User: The target is a thioredoxin-like protein from Glomeromycetes.

Target sequence: MSFRINMVQPILTLIYNPACNKSNKALSILHKTLEQQPGIFNLDILDYQKTPLTRDQLRNIVQYLNIENDLNKILRNEDGTVKEGNETTKIEQPKSIQELTNIVKEQPIRLQRPILVDWDKGKAIIARPAEKVDEFLKELGYTKE

Starting minibinder: SLEERIERIMERVLFRLHMRFLRWLAANGRKIRERAYKVYNRIRERIYEFFDSLLERVRRASQ

The predicted pose of the binder on its target:
Amino acid sequence: MSFRINMVQPILTLIYNPACNKSNKALSILHKTLEQQPGIFNLDILDYQKTPLTRDQLRNIVQYLNIENDLNKILRNEDGTVKEGNETTKIEQPKSIQELTNIVKEQPIRLQRPILVDWDKGKAIIARPAEKVDEFLKELGYTKE
Amino acid sequence: SLEERIERIMERVLFRLHMRFLRWLAANGRKIRERAYKVYNRIRERIYEFFDSLLERVRRASQ
């Protein structure tokens, strides 16, 4: 009898901010799922302000989100919008992954969060509202439906 | 182009490194996370340096 331990479980990363209610709600959903079904995936919890996202990580995330042609979709509007009386002015959008990486490093509050990434399947979501986590896991086949 | 192929290879190498690192972290727990990220980032930087140098040489040879 031979056995080979196939310990490769899918790896999901939750990119989150511990001060953000929606990030903590998404984390709670993920913990509850893993409590009910231990071992269906490995969860990596990344506080992106303490461990900055790298350019190669952001390139993959942008590709998985299918927003390569509109990088501003990974950024929050309130950081790029200036209200003056009745007018709202947009700031310049990042034109490259390098510019996006610099923005997130210098202005971490501009990143849309939480983001849940499945590196094995090449899929990602911006989990706003946090209930999208349940739909994502179901769609990817981790949970029953 | 040759430059595009080299970039794709670099991206593949970086992705494989990232996945191996995350699996290693999952197996070894969160207690060494900060030190492990420092080592991982150093290796990643060396990979970038190698490929940047290679791309520069390819660019000069095509002029």

Reply: Every structure and change in binding described here is predicted rather than measured.

User: What does H18S do in the binder?

Reply: His18, on the binder's first helix, rests against target Gln57 and Trp119. With serine the modelled interaction gets weaker, so the starting design remains the parent sequence. No reliable complex emerges, probably because serine is too short to replace the ring's packing.

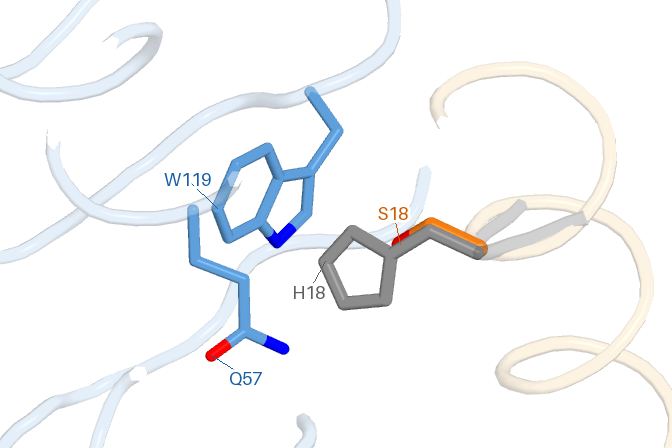
H18S overlaid on the parent's pose, with the old side chain gray, the new one orange, and target Gln57 and Trp119 blue. Here and below, any dashes link polar atoms that lie close in one sampled model; the discussion ignores those that don't recur across predictions.

User: What about E11K?

Reply: Glu11, on the same binder helix, forms a salt bridge with target Arg59. Predicted affinity is lower, and the change is dropped. The mutant's placement is uncertain, but lysine likely turns an attraction into a repulsion between positive charges.

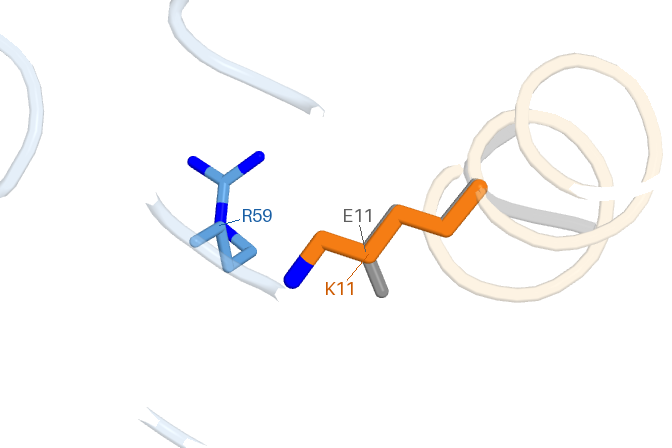
E11K overlaid on the parent's pose, beside target Arg59.

User: And R44S?

Reply: Arg44, on the binder's second helix, lies against target Thr54 and forms a salt bridge with target Asp56. The change brings a predicted gain and enters the parent sequence. Serine only grazes those residues, while binder Tyr40 and Asn41 now meet target Thr54, and binder Glu11 adds packing against target Arg59. Removing the long arginine may let the helix settle closer, outweighing the lost salt bridge.

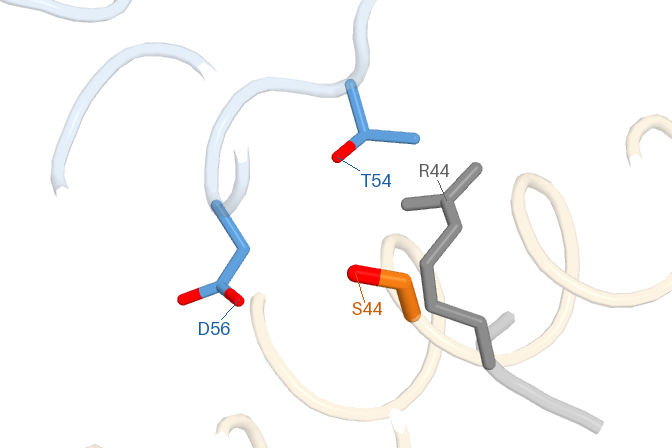
R44S with target Thr54 and Asp56.

User: How does N41D fare?

Reply: Binder Asn41, on the second helix, hydrogen-bonds to the backbone of target Pro52 and touches target Thr54. The modelled interaction gets stronger, and the change is kept. Aspartate retains only the Thr54 contact, but binder Tyr37 and Tyr40 gain hydrogen bonds to target Gln57 and Asp56, respectively. Some contacts with target Asn42, Asp44 and Arg59 disappear, so the benefit may come from a shift in how the helix sits.

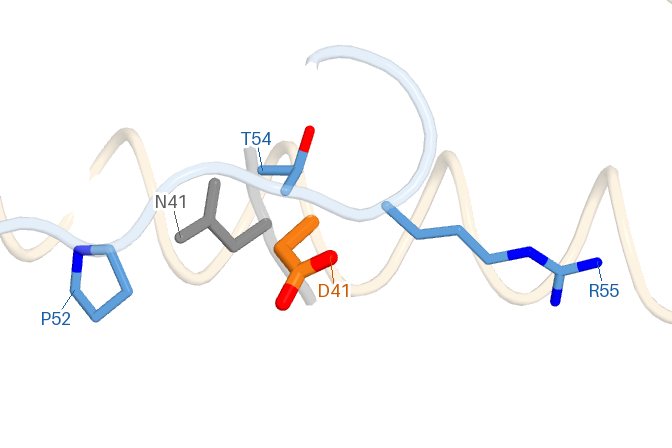
N41D with target Pro52, Thr54 and Arg55.

User: What happens with Y48F?

Reply: Tyr48, on the binder's second helix, lies against target Arg55, Asp56 and Arg59, hydrogen-bonding to the latter two. There is a large predicted loss, and the parent sequence stands. No dependable pose is found. The hydroxyl's hydrogen bonds may matter in this particular sequence, though the contacts alone do not explain so large an effect.

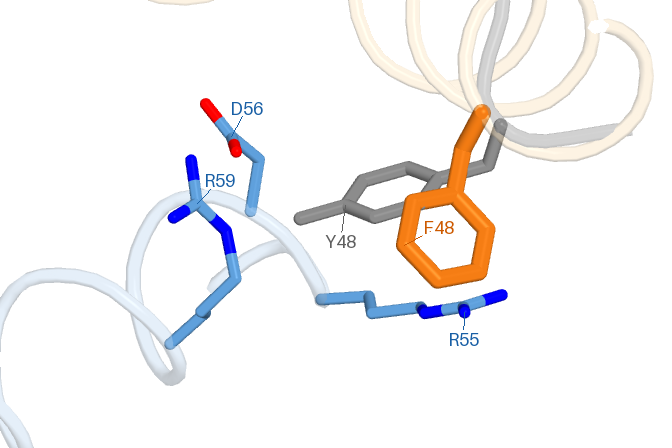
Y48F overlaid on the parent's pose, with target Arg55, Asp56 and Arg59.

User: And E45Q?

Reply: Binder Glu45, on the second helix, packs against target Arg55 and forms a salt bridge with it. Predicted affinity is far lower, so glutamate stays. The mutant cannot be placed reliably. Since glutamine is similar in size but neutral, the missing charge is the likely cause.

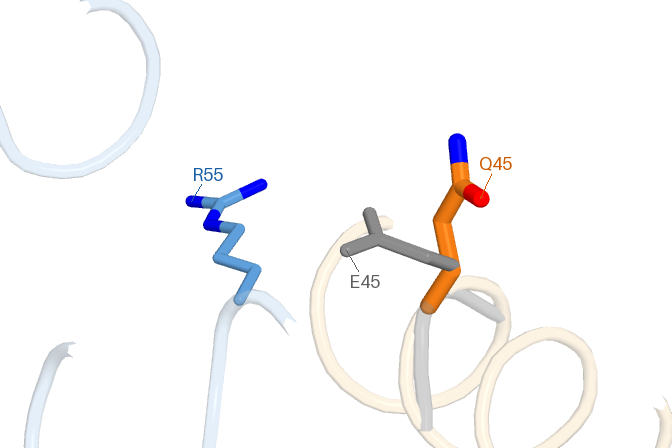
E45Q overlaid on the parent's pose, beside target Arg55.

User: What does A27L do?

Reply: Ala27, late in the binder's first helix, has no consistent target contact. The modelled interaction gets much weaker, and alanine is retained. No clear binding arrangement emerges, and lost contacts cannot explain that. Leucine might crowd the target's nearby N-terminal segment or disturb the binder's own turn.

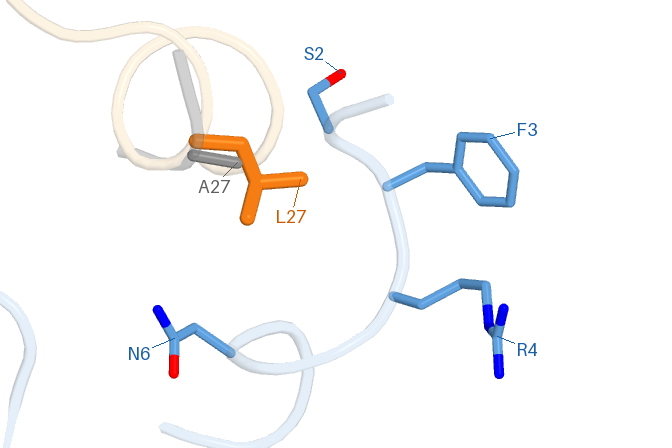
A27L overlaid on the parent's pose, with target Ser2, Phe3, Arg4 and Asn6.

User: How about R33W?

Reply: Arg33, early in the binder's second helix, forms a salt bridge with target Asp44 and a hydrogen bond to the backbone of target Ile45. The predicted loss is large, leaving the parent sequence unchanged. The mutant has no trustworthy pose, presumably because a rigid, neutral tryptophan cannot reproduce arginine's charge and flexible reach.

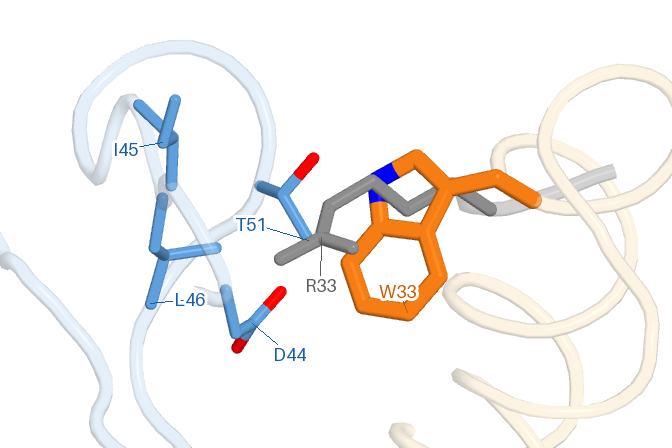
R33W overlaid on the parent's pose, with target Asp44, Ile45, Leu46 and Thr51.

User: What about R33S, E34L and Y48E together?

Reply: All lie on the binder's second helix. Arg33 holds target Asp44 and Ile45, binder Glu34 brushes target Lys50 and Thr51, and binder Tyr48 covers target Arg55, Asp56 and Arg59. Predicted affinity is much lower, and none is kept. The complex is left uncertain. Losing both a salt bridge and aromatic packing is a plausible cause, but the effects cannot be separated.

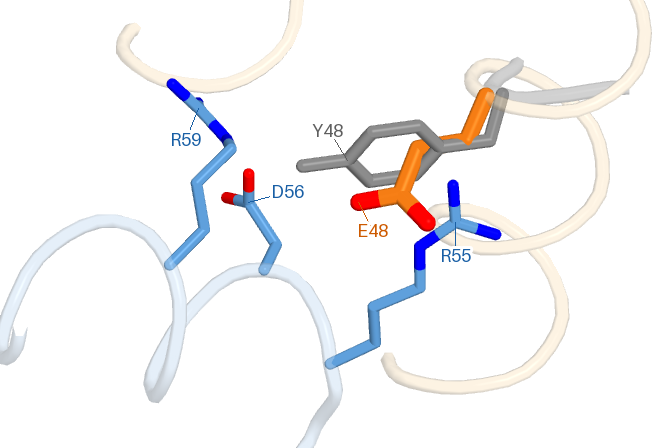
Y48E overlaid on the parent's pose, with target Arg55, Asp56 and Arg59.

User: What does E11K do in the current parent sequence?

Reply: Binder Glu11 still pairs with target Arg59. This time the modelled interaction gets far weaker, and the change is again discarded. No convincing pose forms, consistent with charge repulsion in both backgrounds.

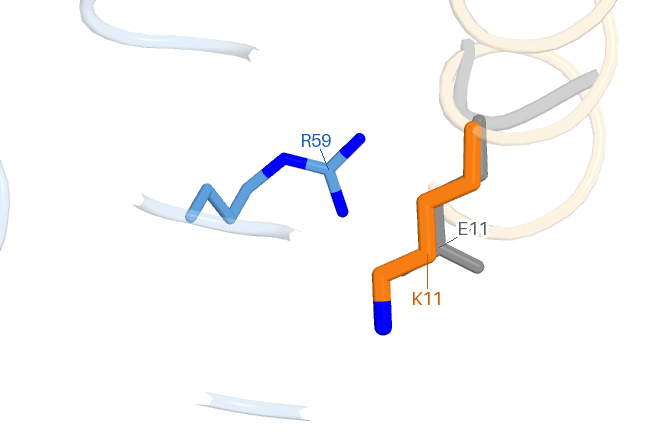
E11K overlaid on the current parent's pose, beside target Arg59.

User: And L14N?

Reply: Leu14, on the binder's first helix, sits against target Asp56. The result is a large predicted loss, so leucine remains. The mutant's position is unresolved. Asparagine is more polar and less suited to helices, so it may compromise both the packing and the helix supporting it.

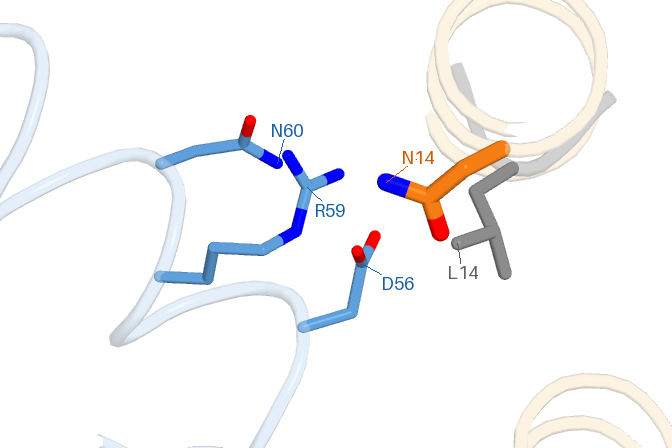
L14N overlaid on the parent's pose, with target Asp56, Arg59 and Asn60.

User: How does N28Q fare?

Reply: Asn28, at the end of the binder's first helix, makes no lasting target contact. Predicted affinity is higher, and this mutant becomes the parent sequence. Glutamine makes no lasting contact either. Elsewhere, binder Asp41 gains a salt bridge with target Lys105, while binder Tyr40 loses contacts with target Asp56 and Gln57, and binder Tyr48 loses packing against target Arg59. The effect seems indirect, and these exchanges do not clearly explain it.

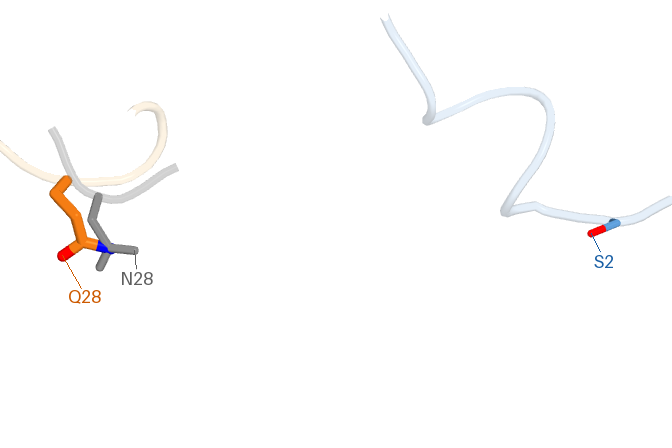
N28Q with target Ser2.

User: What happens with R30Y?

Reply: Arg30, in the loop between the binder's helices, has no regular partner on the target. The modelled interaction gets stronger, and tyrosine is carried forward. It lies against target Asp44, while binder Arg33 adds packing against target Leu46 and Thr51. The ring probably extends the interface and may help position that arginine.

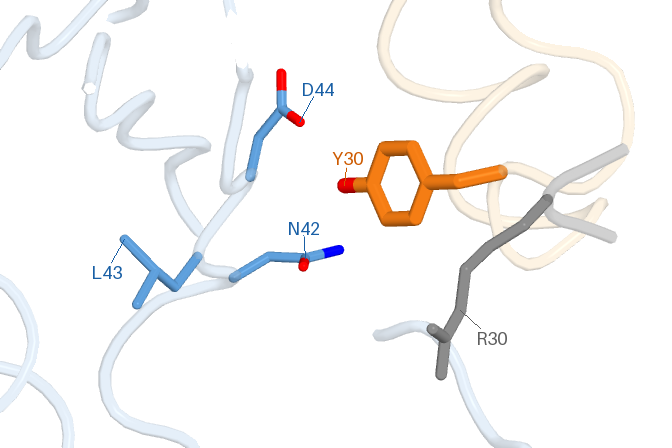
R30Y with the old binder overlaid on the new pose, beside target Asn42, Leu43 and Asp44.

User: What about Q28N, I32N and Y48F together?

Reply: In the binder, Gln28 and the loop residue Ile32 lack persistent target contacts. Binder Tyr48 touches target Arg55, Asp56 and Arg59, hydrogen-bonding to the latter two. The combination gives a predicted gain and becomes the parent sequence.

Neither asparagine engages the target consistently. Binder Phe48 keeps the ring's packing without the hydrogen bonds, and binder Tyr37 gains contact with target Thr54. No single change can take the credit. This mutant differs from the earlier Y48F mutant only at binder positions 30 and 32, suggesting that the loop influences whether the hydroxyl is dispensable.

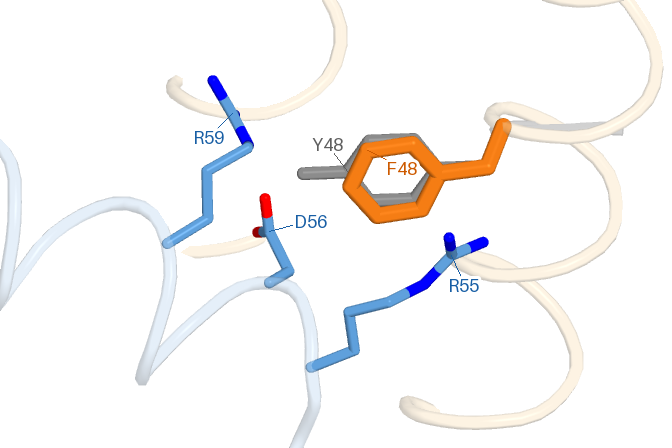
Y48F with target Arg55, Asp56 and Arg59.

User: And R23A, E34K and F48D together?

Reply: Arg23, on the binder's first helix, touches target Val8 and Ile11 and forms a salt bridge with target Asp120. Binder Glu34 skims target Lys50 and Thr51, while binder Phe48 covers target Arg55, Asp56 and Arg59. Predicted affinity is far lower, so the parent sequence stands. No reliable complex is obtained. Removing the arginine and ring could strip packing from both ends of the interface, and the new lysine might repel target Lys50, but no cause is isolated.

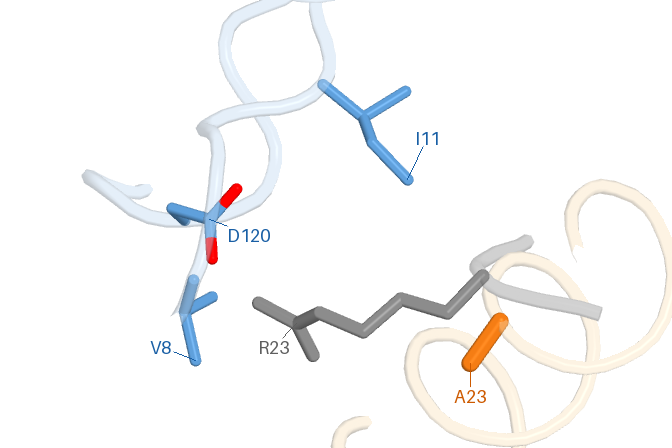
R23A overlaid on the parent's pose, with target Val8, Ile11 and Asp120.

User: What does L14F do?

Reply: Binder Leu14 still rests against target Asp56. The modelled interaction is essentially unchanged, and the parent sequence keeps leucine. Phenylalanine makes the same contact. Taken with L14N, this suggests that a hydrophobic side chain suits the position, with no evident benefit from extra bulk.

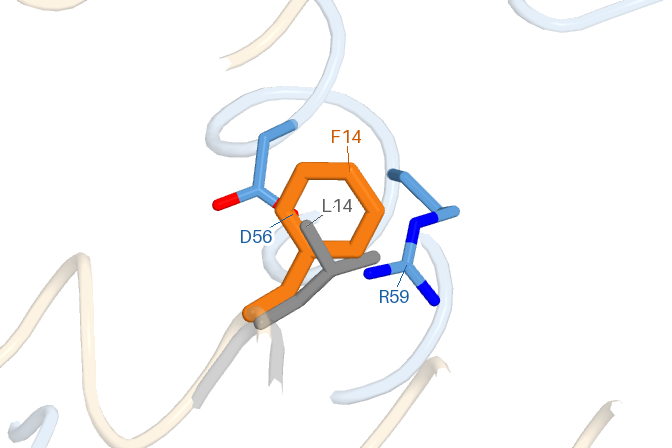
L14F with target Asp56 and Arg59.

User: Which design comes out best overall?

Reply: It carries R30Y, I32N, N41D, R44S and Y48F. Its interface is confidently modelled, and its predicted affinity is far higher than the starting design's.

Final sequence: SLEERIERIMERVLFRLHMRFLRWLAANGYKNRERAYKVYDRISERIFEFFDSLLERVRRASQ

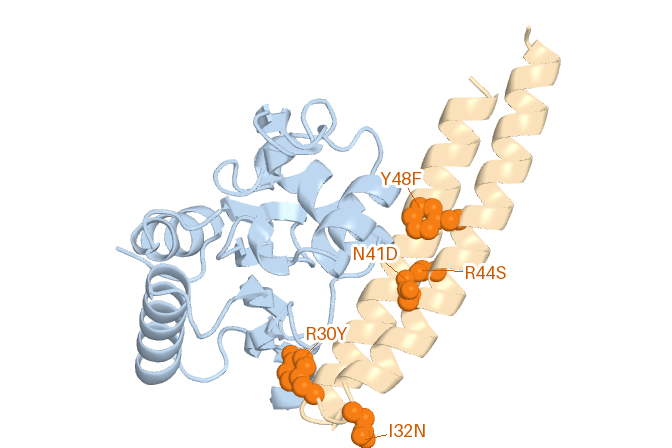
The final complex, with the target pale blue, the binder pale orange and side chains that differ from the start as orange spheres.

User: What does this target want from a binder?

Reply: The predictions favor complementary charges: binder Glu45 opposite target Arg55, and binder Arg33 opposite target Asp44. They also favor glutamate over lysine at binder position 11, although its salt bridge to target Arg59 is not among the final contacts. Binder Arg23 pairs with target Asp120 but is never changed alone.

For packing, they favor binder His18 against target Gln57 and Trp119, with binder Met19 and Leu22 also meeting that tryptophan, and leucine or phenylalanine at binder position 14. Binder Tyr30 extends the interface to target Asp44 and, in the final design, hydrogen-bonds to target Asn42. Around target Thr54, Asp56 and Gln57, the favored arrangement uses binder Tyr37, Tyr40 and Asp41 with a small Ser44. Binder position 48 appears to suit an aromatic ring, with the need for a hydroxyl depending on the rest of the sequence.

The predictions disfavor reversing or removing the binder's charges at positions 11, 33 and 45, shrinking its His18 to serine, and placing asparagine at 14 or leucine at 27. Acidic residues at binder position 48 are also suspect, though they appear only alongside other changes.